Mutating a nanobody against an alphaproteobacterial acetyltransferase

The target was an acetyltransferase from Alphaproteobacteria, possibly one domain of a larger protein. The binding site covered a patch of strands and loops, plus a helical stretch near the C-terminus.

Target sequence: MNADDAPIFGLRHRLTRMAWGITWMLLASWTQPFHGWRRFLLRVFGAKVGRGVYVAPSARIWYPGTLTLKDFCAIADHADIYSMGEIVIGRHAVISKRAHICTGTHDINDTRFQLTTAPIHIGDYAWIAADAFVGPGVTVGEGAVLGTHAVTVKDLAPWTVYIGNPCREIKKRKSFERHDEPVRGWRESRRPAGG

Starting nanobody: QVQLQESGGGLVQAGGSLRLSCAASGRSFSIFLVGWYRQAPGKERELVATIFDDGDTYYADSVRGRFTIARDNAKNTVYLQMNSLNPEDTAVYYCNAQVEDPPIGLPDDYWGQGTQVTVSS

Folding the sequences together gives this model.
């Protein structure tokens, strides 16, 4: 019997995830305007959360304890953050609607199809566009763009645009810097104008 | 918000041509790229062609040489010229605009409602 057959997650971890899921559903998923509250809950459950971070109420975070969200990054509506392994999201990076950041896979060469994980690093200023998928062990370079519906299981070069499934490098992205400020206006864009 | 409207679909015989249009309306914005996608029944939506803000283009291997994407900035419209159509091109065609630096909110993308293209043998 080799150690690879052991359960990946013990009872304490599973109970923590259950508590997290219940806490987010009851205390966070309806709190559209209360950005600091959602950051606080993430920190309480072990996430490292920087300043000005936006996490949508509808975002799905599997486990905060392995998640690092650097200053001014954003996780948009319905994004799936499968932090079975470590996920680091860089400063000013954007994870768009329904994007999938997945640290887990099954080893198809293992007769037991055991769940394996590998860390994901999303570089500063990276843009993971809507419905895109980032697979286990991928490093997304600073300022890289993974286009809408694009899929990567390989590292992306800095300041480079990738599109398609499987993704292909298409062109360079013009580099830039951004002031340290929260992502503008999404709470206003989610409310009717006027009164 | 950006609103996209596709037009130009229809029924055409194999070997024929169609020109799809994607008209953008709404707020002034910084569109990073416009892509045409297609989805046949029972299949996943796939990227067909892309035009970037600087005019660079991309084509999927299945359509290279047959399809041409172009932009008319004065009309805020992106065109997909589809030549030498075959039955495998039958699908609903969608345009998508990726907006990198909107005046409000996050970088995001917007979809049109789709236009049906049917190629008969």
């Amino acid at each position: 019997m080799n150690a690879d057959d052991a359960p990946i997650f013990g009872l304490r971890h599973r109970l923590t995830r259950m508590a997290w899921g219940i806490t987010w559903m009851l205390l966070a998923s309806w709190t559209q305007p209360f950005h600091g509250w959602r950051r606080f809950l993430l920190r309480v459950f072990g996430a490292k959360v920087g300043r000005g971070v936006y996490v949508a109420p509808s975002a799905r975070i599997w486990y905060p304890g392995t998640l690092t969200l650097k200053d001014f990054c954003a996780i948009a509506d319905h994004a799936d953050i499968y932090s079975m392994g470590e996920i680091v999201i860089g400063r000013h990076a954007v994870i768009s609607k329904r994007a999938h950041i997945c640290t887990g896979t099954h080893d198809i060469n293992d007769t037991r199809f055991q769940l394996t994980t590998a860390p994901i690093h999303i570089g500063d200023y990276a843009w993971i566009a809507a419905d895109a998928f980032v697979g286990p062990g991928v490093t997304v370079g600073e300022g890289a763009v993974l286009g809408t519906h694009a899929v990567t299981v390989k590292d992306l070069a800095p300041w480079t645009v990738y599109i398609g499934n499987p993704c292909r490098e298409i062109k360079k992205r013009k580099s830039f810097e951004r002031h340290d400020e929260p992502v503008r206006g999404w709470r206003e864009s989610r409310r009717p104008a006027g009164g | 918000q950006v609103q996209l409207q596709e037009s130009g679909g229809g029924l055409v015989q194999a070997g024929g041509s169609l020109r799809l249009s994607c008209a953008a309306s709404g707020r002034s914005f910084s569109i990073f790229l416009v892509g045409w996608y297609r989805q046949a029944p029972g299949k996943e939506r796939e990227l067909v062609a892309t035009i970037f803000d600087d005019g660079d283009t991309y084509y999927a291997d299945s359509v290279r040489g047959r399809f041409t994407i172009a932009r008319d900035n004065a009309k805020n419209t992106v065109y997909l010229q589809m030549n030498s159509l075959n039955p495998e091109d039958t699908a609903v065609y969608y345009c998508n605009a990726q907006v990198e630096d909107p005046p409000i909110g996050l970088p995001d993308d917007y979809w049109g409602q789709g236009t049906q293209v049917t190629v008969s043998s």

All structures and effects on binding here were computed, not measured. Numbering runs sequentially along each chain, without an antibody scheme. Mutations were always in the nanobody, and each candidate was compared with the template, the best design up to that point.

The first candidate combined P102R and P107R in CDR3 and was predicted to bind much more weakly. Originally, the backbone of P102 hydrogen-bonded to target R184, and P107 rested against target V94 and W127. The mutant had no reliable pose, and the loss could not be assigned to either arginine.

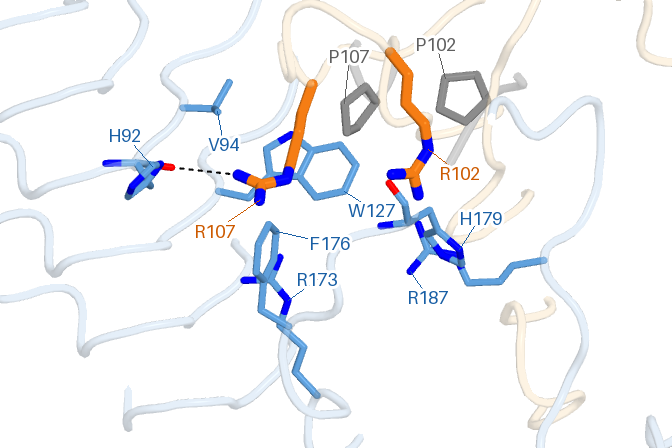
P102R and P107R with target V94, W127 and R173; old side chains are gray, new ones orange and target residues blue. Dashes in these pictures mark polar contacts in a single prediction; the discussion ignores those that don't recur across predictions.

F32S in CDR1 with D109N in CDR3 was predicted to be very damaging. F32 had packed against target W127 and V161, while D109 only grazed target A130 and T148. Serine cannot cover a hydrophobic surface as phenylalanine does, but without a dependable pose or separate mutants, that explanation remained a guess.

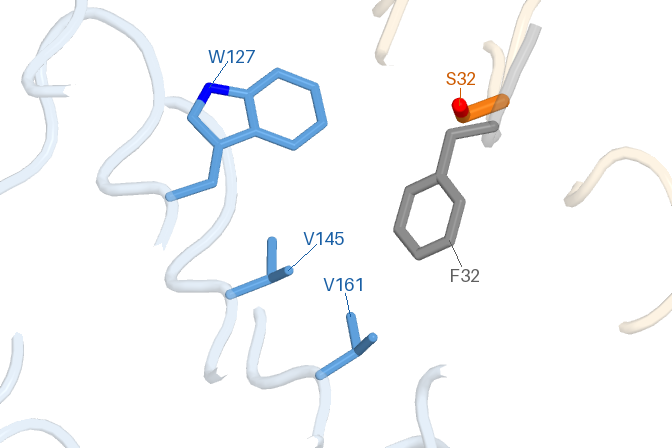
F32S with target W127, V145 and V161.

P102L alone underperformed badly in silico. No convincing complex emerged, so the fate of the backbone hydrogen bond to target R184 was unknown. Leucine may have changed the loop's preferred shape or fitted poorly there.

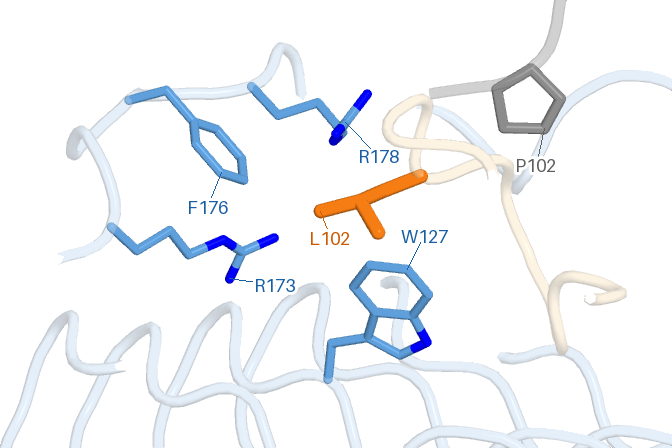
P102L, laid onto the earlier design's pose, with target W127, R173 and F176.

D101K in CDR3 was predicted to strengthen binding, and it entered the template. The aspartate had formed a salt bridge with target R184, whereas the lysine made no consistent target contact. The contacts did not explain the gain, but that salt bridge was evidently dispensable in the model.

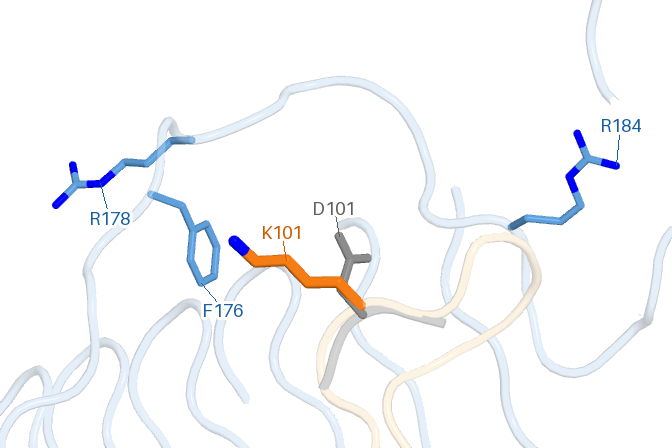
D101K with target F176, R178 and R184.

P107R by itself was predicted to weaken binding sharply. The proline had sat on target V94 and W127, and the arginine variant could not be placed with confidence. A long, charged side chain was plausibly a poor substitute for a compact ring that also restrained the backbone.

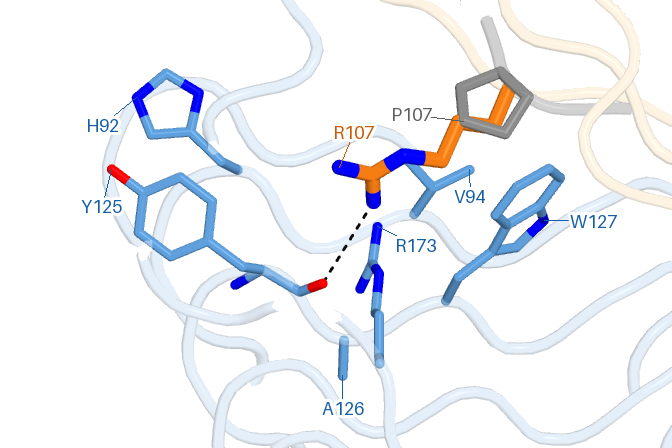
P107R with target V94, W127 and R173.

P102R and P107R were then paired on the D101K template, and the candidate was predicted to bind far more weakly. P102 had no lasting target contact in this background, while P107 still covered target V94 and W127. The pose was again unreliable. Since P107R alone had done similar harm, this said little about P102R.

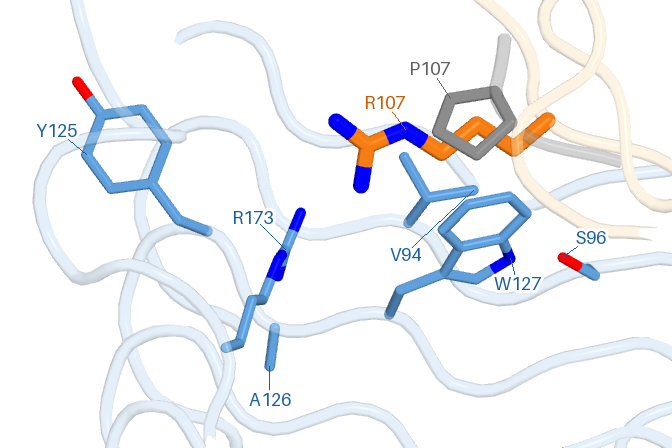
P107R with target V94, Y125 and W127.

Q98M with P102R, both in CDR3, outperformed the template in silico and replaced it. Q98 had packed on target W127 and T148 and hydrogen-bonded to the side chain and backbone of T148. Methionine lay against target W127, A129 and G147, a largely nonpolar surface suited to it, and nanobody N96 picked up a hydrogen bond to T148.

Meanwhile, R102 reached the backbone of target H92 and Y125, where proline had made no stable contact, although it came close to the like charge of target R173. Nanobody Y37, E100 and D108 lost packing on target H149, W127 and K97, respectively. Either mutation, or both, could have supplied the gain.

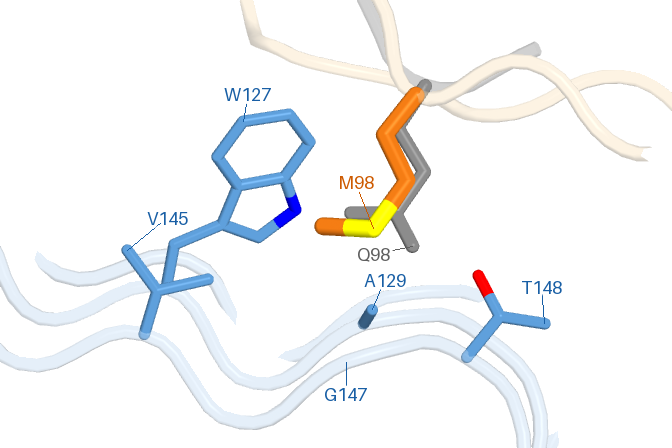
Q98M with target W127, A129, G147 and T148.

P107I was predicted to be very harmful. Isoleucine touched target V94 and W127 just as proline had, but nanobody E100 lost its salt bridge to target R173 and nanobody L106 left target A74. Hydrophobicity was apparently not enough, and the proline probably helped position the surrounding loop.

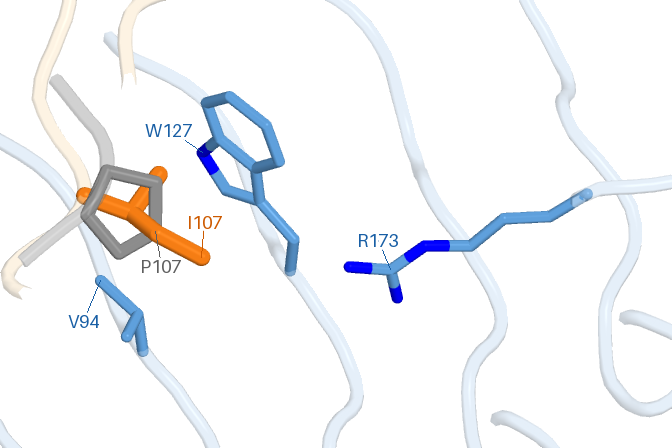
P107I with target V94, W127 and R173.

Y58F in CDR2 together with P107K was predicted to weaken binding. F58 kept the tyrosine's packing on target I163 and I170 and added R168. K107 still lay on target V94 and W127 but brought positive charge near R173. The pose moved, and nanobody W111 gained a hydrogen bond to target D131, while L106 came off target A74 and W186. Earlier results made the proline's loss the likelier cause, though Y58F was not tested alone.

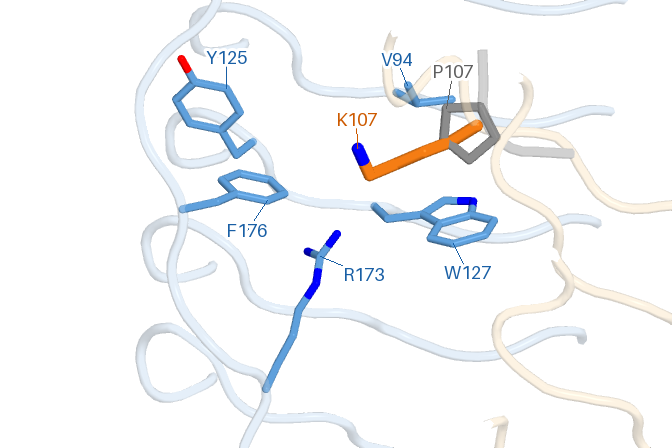
P107K with target V94, W127 and R173.

A candidate carrying F32K and D109Y was predicted to bind much more weakly. In the template, F32 packed on target W127 and V161, and D109 now hydrogen-bonded to target T148 and the backbone of A130. The mutant gave no trustworthy pose. Charge on a hydrophobic patch and bulk in a small polar niche were both plausible problems.

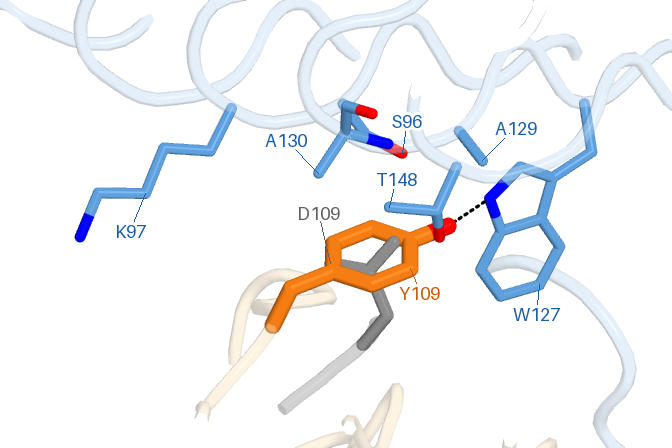
D109Y with target K97, A130 and T148.

N96Y plus P103V, both in CDR3, underperformed by a wide margin in silico. N96 had hydrogen-bonded to target T148, and P103 had leaned on target H179. Neither replacement held a steady contact. The nanobody shifted, gaining some packing, including F32 on target V145, but pulling its T50 and Y58 off target I163 and its L106 off target V183. The two mutations' shares in the loss were unresolved.

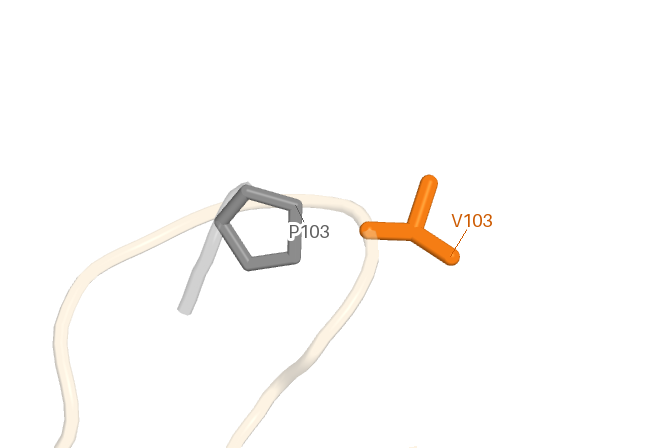
P103V, with the old binder laid onto the new pose and no target residue close enough to draw.

D56S in CDR2 with E100T in CDR3 was predicted to be damaging. D56 had formed a salt bridge with target K171, and E100 with target R173. Serine hardly reached the lysine, and threonine had no persistent contact. Short, neutral side chains presumably could not replace acids facing these basic residues.

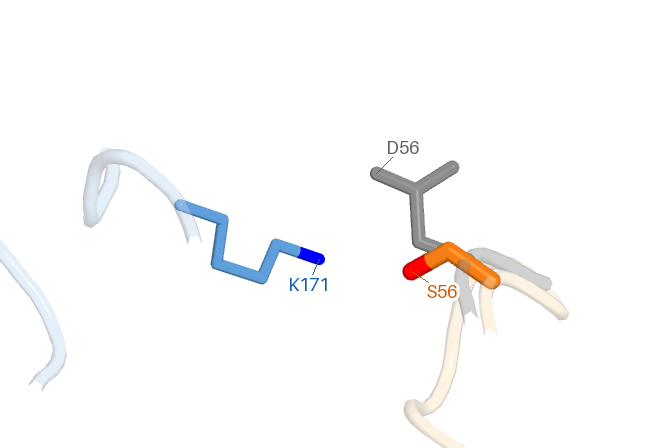
D56S with target K171.

P107F was predicted to weaken binding greatly. The aromatic ring retained proline's contacts with target V94 and W127, yet the pose shifted and nanobody L106 again lost target A74. As with isoleucine, the result suggested that loop geometry mattered more than added hydrophobic surface.

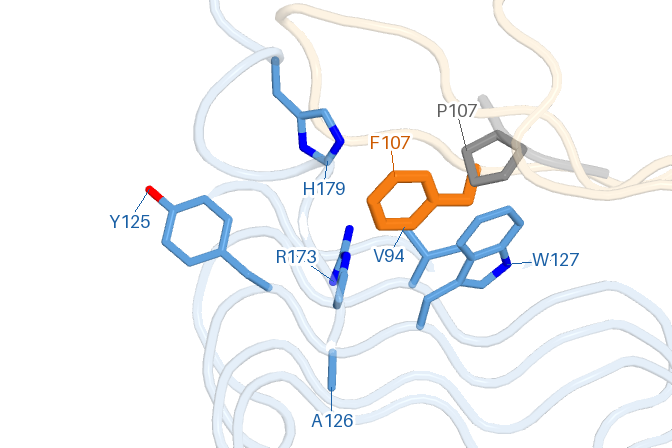
P107F with target V94, W127 and R173.

P103R with G105D, both in CDR3, was predicted to be advantageous, and this candidate became the template. R103 gave up proline's packing on target H179 and merely brushed R178. Where glycine had skimmed target V183 and G185, D105 formed a salt bridge with R190 in the helical stretch. The pose adjusted, and nanobody E100 regained its packing on target W127. The new charge pair was an appealing explanation, but neither mutation was isolated.

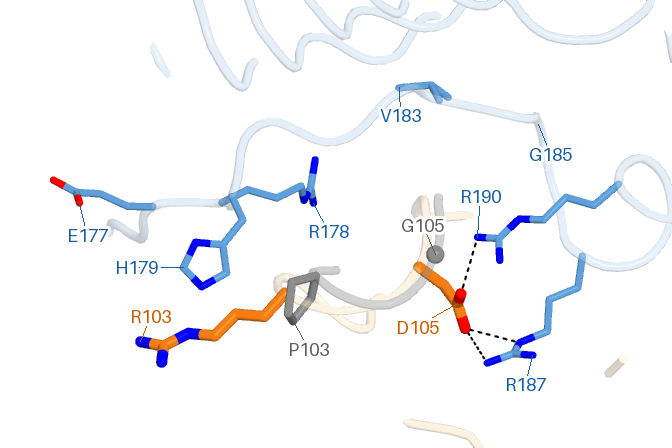
P103R and G105D with target R178, H179, V183 and R190.

F52D in CDR2 combined with P107R was predicted to bind more weakly. F52 had packed on target V161, I170 and K171, whereas aspartate kept only K171, now as a salt bridge. In the shifted pose, nanobody D53 also paired with that lysine while D56 let go. R107 stayed on target V94 and W127 and hydrogen-bonded to the backbone of H92 and Y125, but lacked proline's backbone hydrogen bond to target W186. The new polar contacts apparently did not repay the losses.

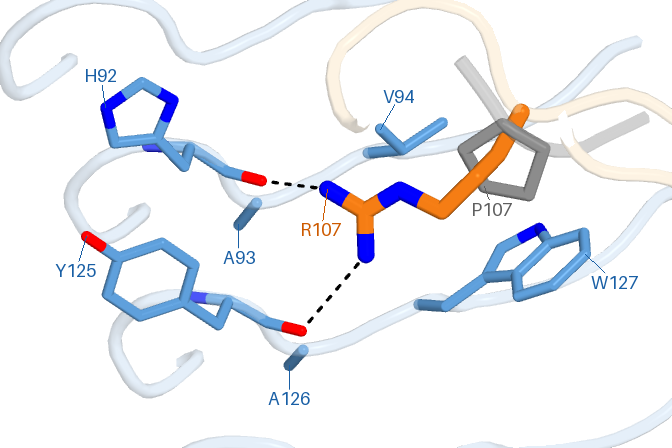
P107R with target H92, V94, Y125 and W127.

E100N was predicted to be highly damaging. Glutamate had both packed on target W127 and formed a salt bridge with R173. The shorter, uncharged asparagine lost the bridge and scarcely met the tryptophan. Together with the earlier E100T candidate, this suggested that the position needed reach, negative charge or both.

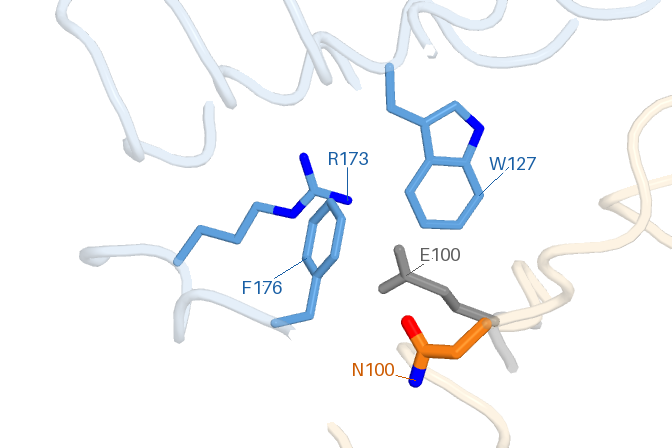
E100N with target W127, R173 and F176.

The best design overall carried Q98M, D101K, P102R, P103R and G105D. It had a confidently modelled interface and was predicted to bind much more tightly than the starting nanobody.

Final nanobody: QVQLQESGGGLVQAGGSLRLSCAASGRSFSIFLVGWYRQAPGKERELVATIFDDGDTYYADSVRGRFTIARDNAKNTVYLQMNSLNPEDTAVYYCNAMVEKRRIDLPDDYWGQGTQVTVSS

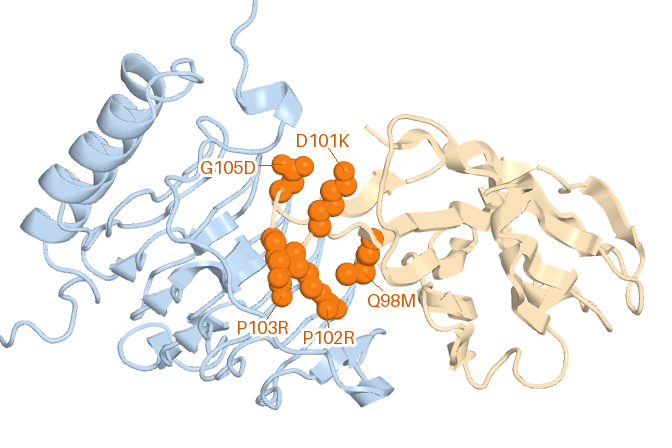
The final complex, with the target pale blue, the nanobody pale orange and the side chains that differ from the start as orange spheres.

For this target, the predictions favored nonpolar packing bordered by well-placed acids. Nanobody M98 and P107 covered the patch around target W127, while L106 met target A74, V183 and W186. Nanobody F32, L47, F52 and Y58 supplied hydrophobic cover for target V161, I163 and I170, and small polar side chains at 96 and 109 hydrogen-bonded to target T148. Among the acids, E100 facing target R173 had the clearest support. The others were D54 and D56 at target K171, D61 at R168, D105 at R190 and D108 at K97.

The predictions argued most firmly against replacing P107, even with another hydrophobic residue, and against trading E100 for a short, neutral one. Leucine at 102 also fared badly, and replacing F32 or F52 or putting tyrosine at 96 or 109 looked risky, though those were tested only in pairs. Acids were not favored everywhere on this basic surface: positions 101 to 103 all ended up positively charged, with no steady target contact in the final model.